Designing an antibody Fv against a Methylobacterium XRE-family transcriptional regulator

The target, an XRE-family transcriptional regulator from Methylobacterium: MAGQPATDVDVRIGGRISAARIRARLTQRTVAAEIGVTAAQLQKYEKGTNRISGVALSIIAKLTGAPIASFFDVPETPAPLTARQTVDRAREHLLQAADLYVEARLVAGDVDSPRTLALVSEAA

The starting heavy (HC) and light (LC) variable domains, each numbered sequentially: VH: QVQLVQSGSELKKPGASVKVSCKASEYTFTEDGINWVKQAPGQGFEWMGWIDAYAGEPTYAQGFTGRFVFSLDTSVSTAYLQISSLKAEDTATYYCANQDEVYLAYWGQGTTVTVSS VL: DVVMTQTPPSLPVNPGEPASISCRSSQSLDPDSPFQYLHWYLQKPGQSPQLLIYKVSNRFSGVPDRFSGSGSGTDFTLKISWVEAEDVGVYFCSQTIQGTETFGGGTKLEIK

In silico complex, binder last:
């Protein structure tokens, strides 16, 4: 849906993209060309005004040498939960992270990893 | 071909400021990174940092985070290095260089700044 | 930062003879990333630097084919298969593996 406002999550991910690009000495122009967008569109991703796709993010991770997971938040410490609620919340986050990780690895051509396949199997 | 033309050499006293310009002759200025490199007399090179011409945000090497400012005027395809509170150790030739990927493809002719009392 | 150690510091050579310049990095420059991170520059007397070799072994446009680069890991070499008078100057390697750039100390090539 075009025009949806950015979230705080998108802003944080965008900031990490920018930092990784700068550490790699890459211009916005160079990275934008590699992911098939304009420099203006990449700047929107870096400012968090548009949400980046997993495909584009995996290419950026490869270009910059940054681990794909480094672009995402770690789970926050929640308000006190029961032990079961804590375990259930943690499992949910791990499954979500595994789904994104598998998507990024498939784009990178790393689909044969036993660890990746195990994560997908466990999510079922 | 990218051609970078720098402003003329400067003679300055300690405590003064200097602003070195670096004008690109090609459309690609707004598409590349501009790097600044210091060469003290009779010595090798120190990379001072760079600025993404499109993003406009400078990055400074350690040791160049205080008195050194990179800026751009994209309307005239020009990058600037400003050095404030000049010291004798700032005596050097300063180069701008156009970055292609991660290497410095094209260099300006250099601007010699001499700081003496 | 990655320290680049360049040898020899001075290299007198007769015209027509080969020359070899070594550059060693304090960290491996082998790519787990898409960029190979070692480059060679020449500063002729009274001139600004010019790029010779980028990404270990790629000759920049207009560089004669008597110049070649090789190496991997921490050890890199620039070779001139035969030296001409126009090759006089100071040769520098540089690395960019972590976004910062550091240069070797230089090798002054002179005609004997």
């Amino acid at each position: 849906m075009a025009g949806q406002p950015a979230t705080d999550v998108d802003v944080r991910i965008g900031g990490r993209i920018s930092a990784a690009r700068i550490r790699a000495r890459l211009t916005q122009r160079t990275v934008a060309a590699e992911i098939g967008v304009t420099a203006a569109q990449l700047q929107k991703y870096e400012k968090g005004t548009n949400r980046i796709s997993g495909v584009a993010l995996s290419i950026i991770a490869k270009l910059t040498g940054a681990p794909i997971a480094s672009f995402f938040d770690v789970p926050e410490t929640p308000a006190p939960l029961t032990a079961r609620q804590t375990v259930d919340r943690a499992r949910e986050h791990l499954l979500q992270a595994a789904d994104l990780y598998v998507e990024a690895r498939l784009v990178a051509g790393d689909v044969d990893s036993p660890r990746t396949l195990a994560l997908v199997s466990e999510a079922a | 071909q990218v051609q970078l033309v720098q402003s003329g050499s400067e003679l300055k006293k300690p405590g003064a400021s200097v602003k070195v310009s670096c004008k690109a002759s090609e459309y690609t200025f707004t598409e590349d990174g501009i790097n600044w490199v210091k060469q003290a007399p009779g010595q090798g090179f120190e990379w001072m940092g760079w600025i993404d011409a499109y993003a406009g945000e400078p990055t400074y090497a350690q040791g160049f985070t205080g008195r050194f400012v990179f800026s751009l005027d994209t309307s005239v395809s020009t990058a600037y290095l400003q050095i404030s509170s000049l010291k004798a150790e700032d005596t050097a030739t300063y180069y701008c260089a156009n970055q292609d990927e991660v290497y410095l493809a094209y260099w300006g002719q250099g601007t010699t700044v001499t700081v003496s009392s | 930062d990655v320290v680049m150690t360049q040898t020899p510091p001075s290299l007198p050579v007769n015209p027509g003879e080969p020359a070899s310049i070594s550059c060693r990095s304090s960290q491996s420059l082998d790519p787990d990333s898409p960029f190979q991170y070692l480059h060679w520059y020449l500063q002729k007397p009274g001139q600004s630097p010019q790029l010779l070799i980028y990404k270990v072994s790629n000759r920049f446009s207009g560089v004669p084919d008597r110049f070649s680069g090789s190496g991997s890991g921490t050890d890199f070499t620039l070779k001139i298969s035969w030296v001409e008078a126009e090759d006089v100057g100071v040769y520098f390697c540089s690395q960019t593996i972590q976004g910062t750039e550091t240069f070797g100390g230089g090798t002054k090539l002179e005609i004997k």

Nothing was tested at the bench, and every structure and effect on binding here is a model's prediction.

1. The first mutant combined HC D52S and HC L104F. The aspartate had formed a salt bridge with target R21, packed against T27 and hydrogen-bonded to the Q28 backbone, while the leucine only grazed target R25. It ranked far lower than the start, and no reliable complex emerged. Losing the charge opposite R21 was a plausible cause, though the larger phenylalanine may have contributed.

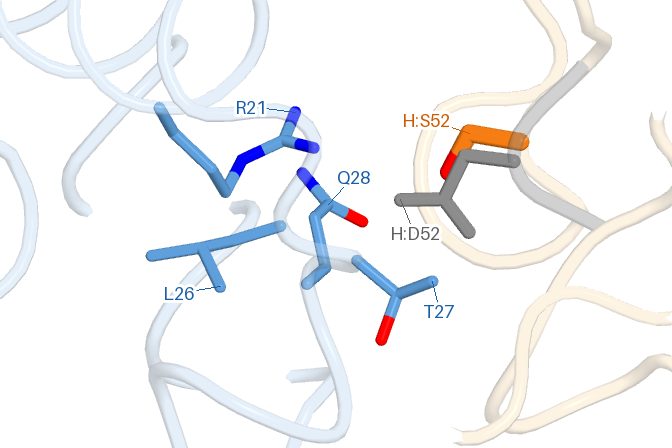
HC D52S laid onto the earlier pose near target R21, T27 and Q28, with the old side chain gray, the new one orange and target residues blue. The close-ups each come from a single predicted structure, whose polar contacts are dashed; some don't hold up in repeat predictions, and the text doesn't count them.

2. Next came HC V102E and LC G99Y. The valine had rested against target R25, and the glycine had shared a backbone hydrogen bond with target R23. This pair came out far behind in the prediction, with no dependable pose. Tyrosine may have crowded the close backbone approach, or glutamate may have suited a packing position poorly.

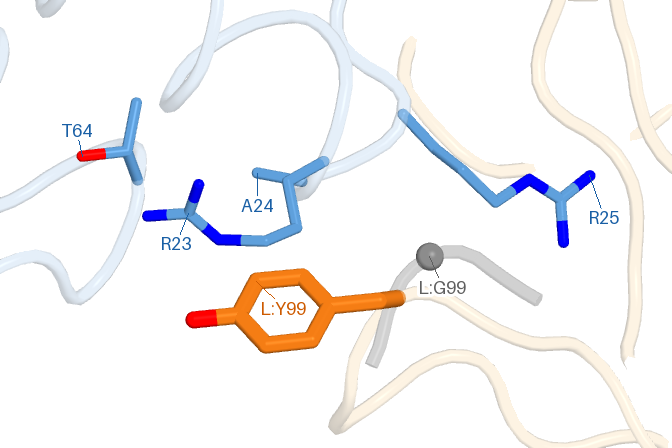
LC G99Y with target R23, A24, R25 and T64.

3. HC D52W replaced the acidic partner of target R21, and LC F35I replaced a ring that lay against target L26. The mutant ranked far lower and could not be placed with confidence. Tryptophan offered bulk without charge, and isoleucine lacked the flat aromatic face; either could have mattered.

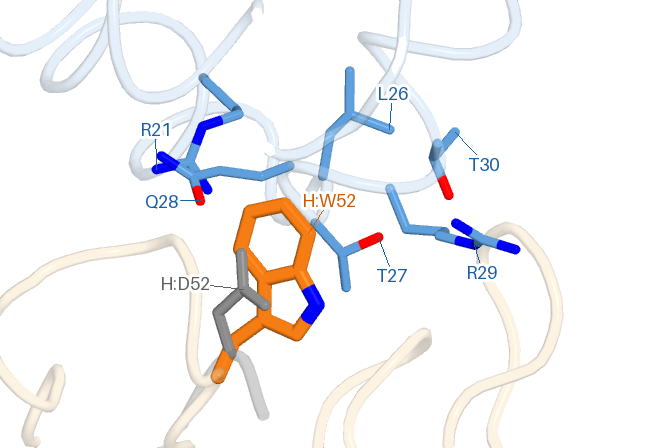
HC D52W laid onto the earlier pose near target R21, T27, Q28 and R29.

4. HC G33L added a side chain where glycine had just brushed target T27, and HC D52T changed the residue paired with target R21. The prediction put this mutant far behind, without a convincing pose. Threonine could not form the salt bridge, and leucine may have lacked room. The start remained the running best.

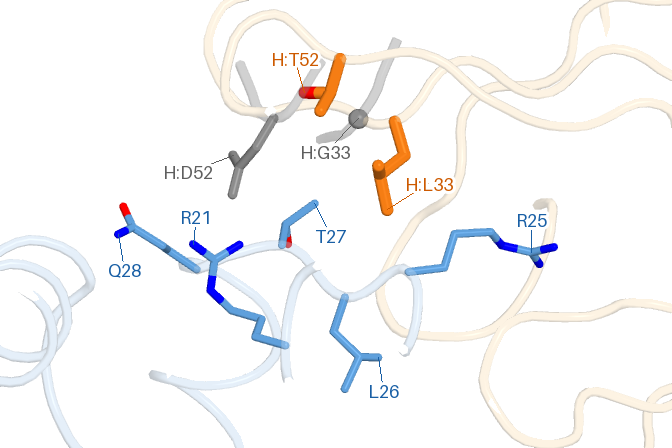
HC G33L and HC D52T with target R21, R25, T27 and Q28.

5. HC D32G removed an aspartate that had lightly touched target T27, and LC L38F enlarged a residue with no consistent target contact. The mutant ranked higher and became the running best. Neither position gained contacts, but HC E57 formed a salt bridge with target K47, LC P34 met target G65, and LC F35 met target A24. The benefit was probably indirect, perhaps through loops settling differently.

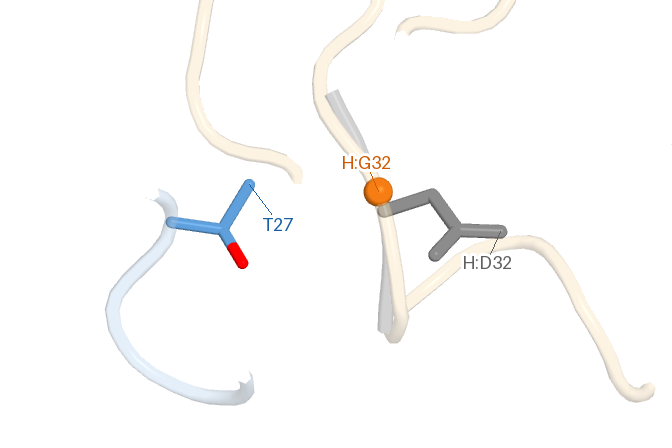
HC D32G beside target T27.

6. LC T96N and LC E101P both faced target R25, which the threonine had skimmed and the glutamate had held in a salt bridge. This mutant was predicted to bind more weakly than the running best. Proline packed against R25 but could not balance its charge, a likely cost, and asparagine stayed peripheral. LC P34 reached target L63, while the three contacts gained in mutant 5 disappeared.

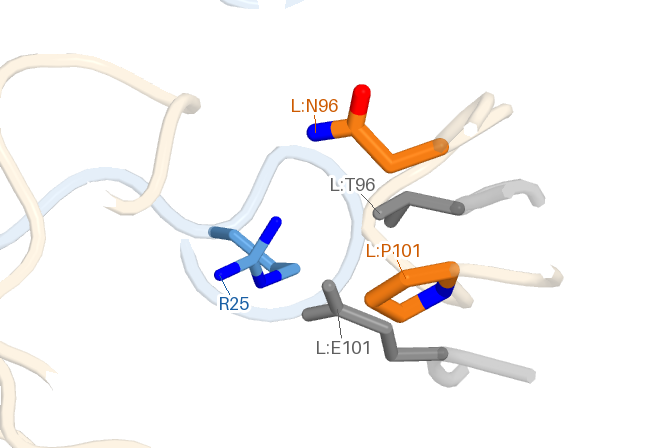
LC E101P and LC T96N around target R25.

7. HC V102M lengthened a residue that now only grazed target A24, R25 and L26. LC G99A added a methyl group where the backbone had hydrogen-bonded to target R23 and R25. The mutant came out far ahead in the prediction and became the running best. In a shifted pose, methionine packed on target L26 and alanine on target A24. HC E31 gained backbone hydrogen bonds with target Q28 and R29 and contact with A39, while HC D52 let go of target T27 and Q28, and HC Y54 of target A39. Better nonpolar packing and the new seating may both have helped.

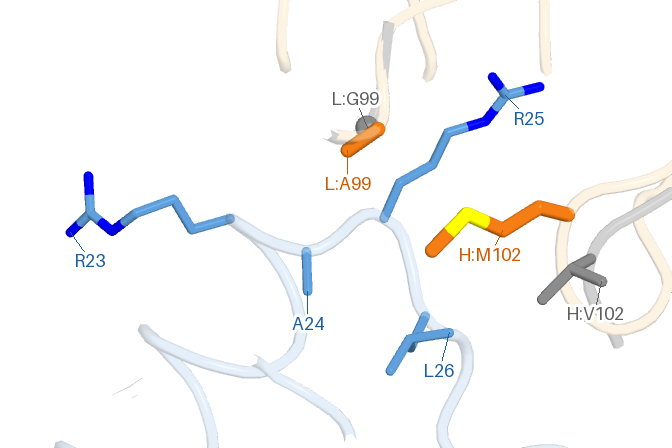
LC G99A and HC V102M near target R23, A24, R25 and L26, with the old binder laid onto the new pose.

8. HC T30H changed a residue at the fringe of target Q28 and Q43, and HC W50E replaced a tryptophan lying against target I22 and R25. The result ranked far lower, with no trustworthy pose. Glutamate might seem a natural neighbor for arginine, but losing the broad ring over I22 and R25 was the likelier problem of the two.

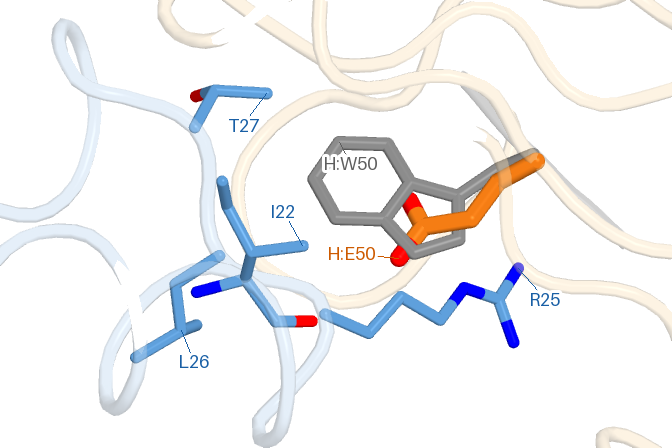
HC W50E laid onto the earlier pose near target I22, R25, L26 and T27.

9. Two serines came in with HC Y54S and HC E101S. The tyrosine had packed on target Q28, Q43 and K47. The glutamate had packed on target T30, with a backbone hydrogen bond, but sat near the like charge of target E34. Predicted to bind more tightly, this mutant became the running best. HC S54 hydrogen-bonded to target R21 and kept Q28, while HC S101 barely reached target T30. HC D100 gained a salt bridge with target R29, LC F35 settled on target A24 and T64, and both it and HC M102 left target L26. The new polar bonds and relief of charge repulsion probably outweighed the lost packing.

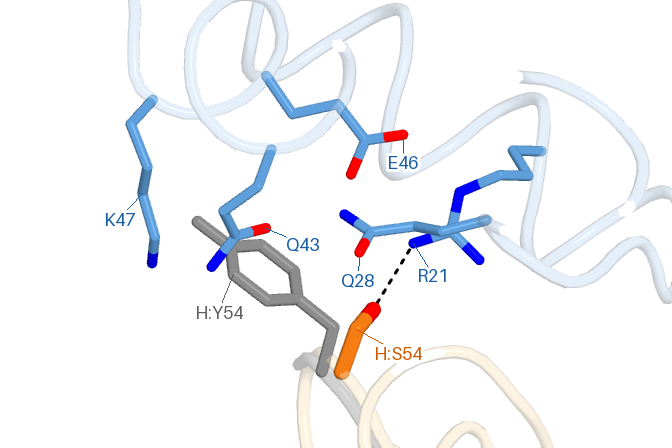
HC Y54S with target R21, Q28, Q43, E46 and K47.

10. HC D52Q altered the residue that bridged to target R21 and packed on I22, while LC F35E replaced the ring against target A24, T64 and G65. The mutant fell far behind in the prediction and had no credible pose. One edit removed a charge from beside an arginine and the other put one on an uncharged patch, so both were suspect.

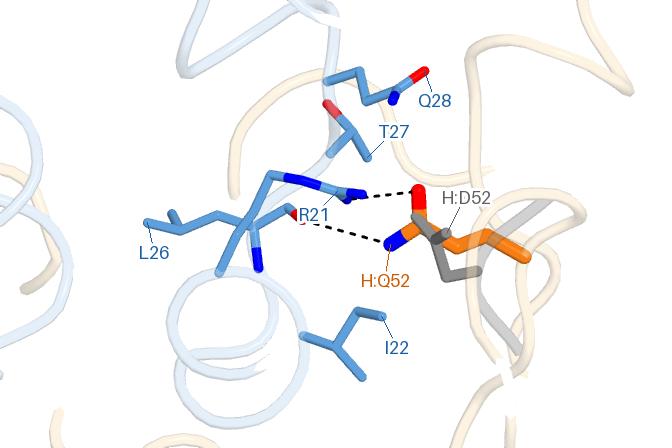
HC D52Q with target R21, I22, T27 and Q28.

11. HC G32D and HC S54Y restored two starting residues. The glycine had brushed target T27 and R29, and the serine had bonded to target R21 and packed on Q28. The mutant ranked lower, even though aspartate formed a salt bridge with target R29, tyrosine covered target Q28 and Q43, and HC M102 regained target L26. The lost hydrogen bond to R21, or reduced loop flexibility, may have cost more than these added.

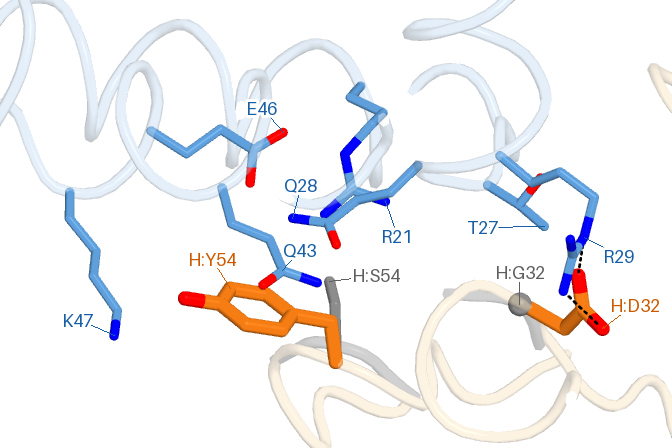
HC S54Y and HC G32D with target R21, Q28, R29 and Q43.

12. HC G33Y put a ring where glycine had skimmed target T27, and LC F35L took one away from target A24, T64 and G65. This mutant ranked far lower, and its pose was unresolved. Tyrosine may have been too large, or leucine, although hydrophobic, may have been a poor substitute for phenylalanine.

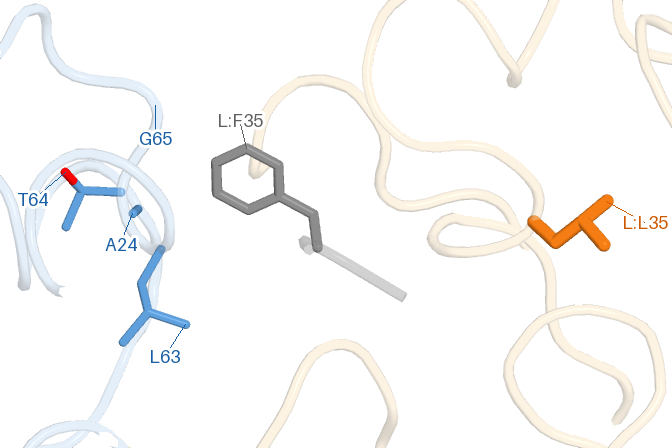
LC F35L laid onto the earlier pose near target A24, L63, T64 and G65.

13. HC M102V and LC A99G reversed the edits of mutant 7. The methionine had packed on target R25, and the alanine on target A24 and R25, with a backbone hydrogen bond to the latter. The prediction came out about level, and the running best stayed. Glycine kept that bond, valine only grazed target L26, and HC D100 lost its salt bridge with target R29. The contacts did not explain the tie, which suggested that the pair's earlier benefit depended on the surrounding sequence.

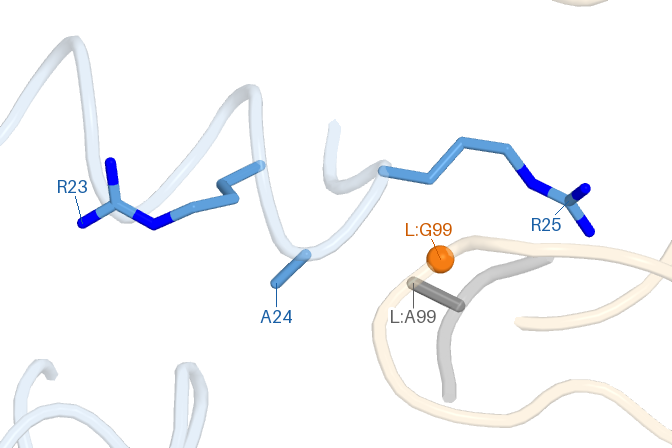
LC A99G with target R23, A24 and R25.

14. HC D100R reversed the charge of a residue that had a salt bridge with target R29 and a backbone hydrogen bond to target T30. HC S101T enlarged its neighbor, which barely met that same threonine. The mutant was predicted to bind more weakly. The new arginine found no stable contact, probably repelled by R29, and HC T101 only brushed target R25 and T30.

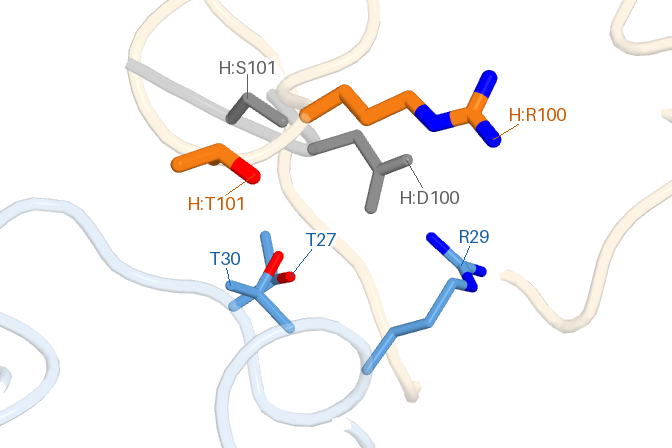
HC D100R and HC S101T with target T27, R29 and T30.

15. HC T30V and HC G33H changed residues that had lightly touched target Q28 and T27, respectively. The pair ranked far lower. Valine made no lasting contact, histidine packed on target T27, and LC F35 regained target L26, but HC E31 lost its backbone bonds to target Q28 and R29 and its contact with A39. As in mutants 4 and 12, a side chain at HC position 33 may have pushed the loop away, though it was never tested alone.

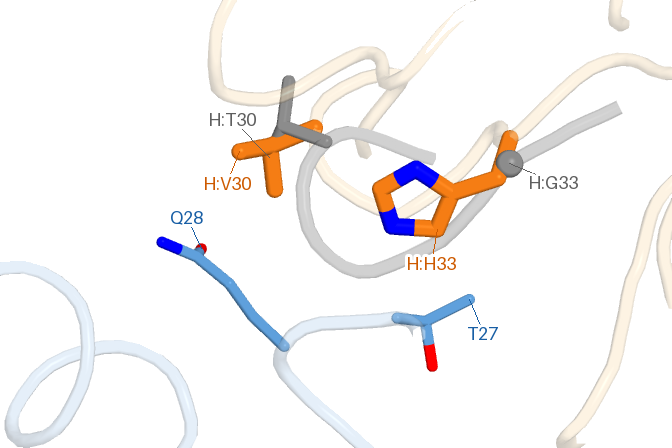
HC G33H and HC T30V with target T27 and Q28.

16. HC N35H and LC E101Q changed two partners of target R25, one hydrogen-bonded to it and the other salt-bridged and packed against it. The prediction placed this mutant far behind. Histidine made no steady contact and glutamine barely reached R25. HC Q99 also lost its side-chain hold on R25, and HC D100 its bridge to target R29. A new LC T96 backbone bond to R25 and renewed packing on target L26 apparently could not replace this polar network.

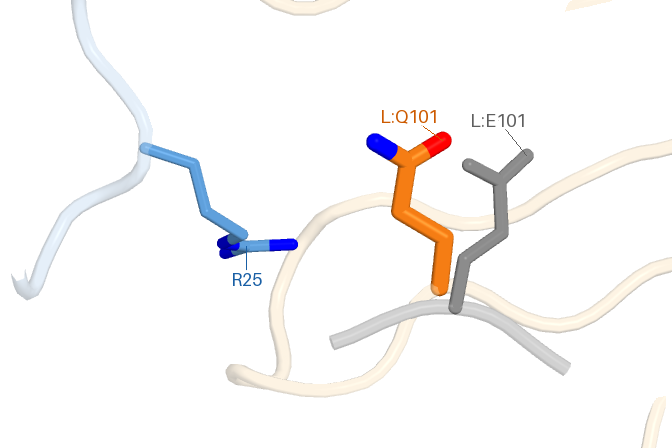
LC E101Q beside target R25.

17. HC Y27W and HC T28Y enlarged two residues by target R29, which the tyrosine had grazed and the threonine had held through a backbone hydrogen bond. This mutant ranked lower. Tryptophan packed on R29, but the new tyrosine had no consistent contact, so the added packing seemed a poor trade for the hydrogen bond.

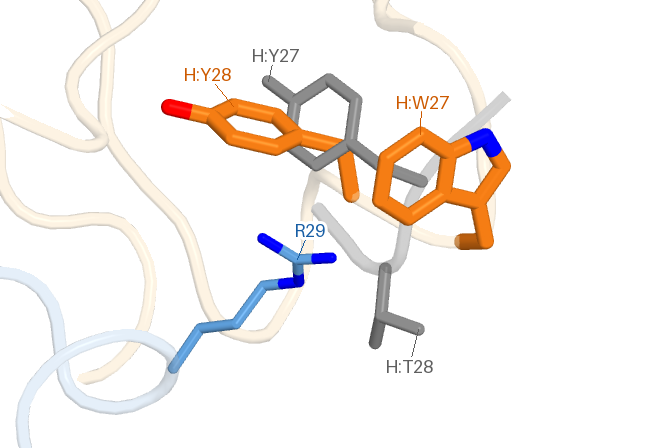
HC Y27W and HC T28Y near target R29, with the old binder laid onto the new pose.

The best design overall was mutant 9, carrying HC D32G, Y54S, E101S and V102M with LC L38F and G99A. It ranked far higher than the start, and its interface was predicted with confidence.

Its sequence: VH: QVQLVQSGSELKKPGASVKVSCKASEYTFTEGGINWVKQAPGQGFEWMGWIDASAGEPTYAQGFTGRFVFSLDTSVSTAYLQISSLKAEDTATYYCANQDSMYLAYWGQGTTVTVSS VL: DVVMTQTPPSLPVNPGEPASISCRSSQSLDPDSPFQYFHWYLQKPGQSPQLLIYKVSNRFSGVPDRFSGSGSGTDFTLKISWVEAEDVGVYFCSQTIQATETFGGGTKLEIK

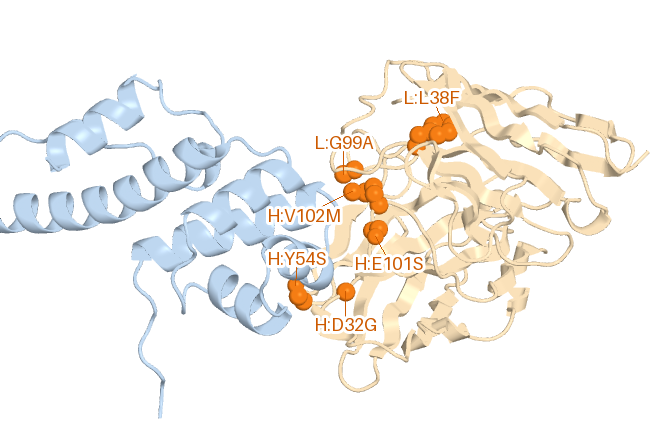
The whole final complex, with the target pale blue, the binder pale orange and side chains that differ from the start as orange spheres.

The predictions favored a binder that met three target arginines with acidic and polar partners. Target R25 was the hub, held by the LC E101 carboxylate, hydrogen bonds from HC N35 and Q99, and the rings of HC W47 and W50. Target R21 paired with HC D52 and the small hydroxyl-bearing HC S54. Target R29 took the carboxylates of HC E31 and D100, plus backbone bonds from HC T28 and E31.

Around these, the predictions favored aromatic cover from HC W50 on target I22 and LC F35 on target A24, T64 and G65. Modest nonpolar side chains suited HC 102 and LC 99, though they later proved dispensable. Because edits came in pairs, individual preferences remained inferences. The changes to avoid appeared to be neutralizing or reversing the acids at HC 52, HC 100 and LC 101, removing those aromatic rings, adding bulk at HC G33, and placing an acid near target E34.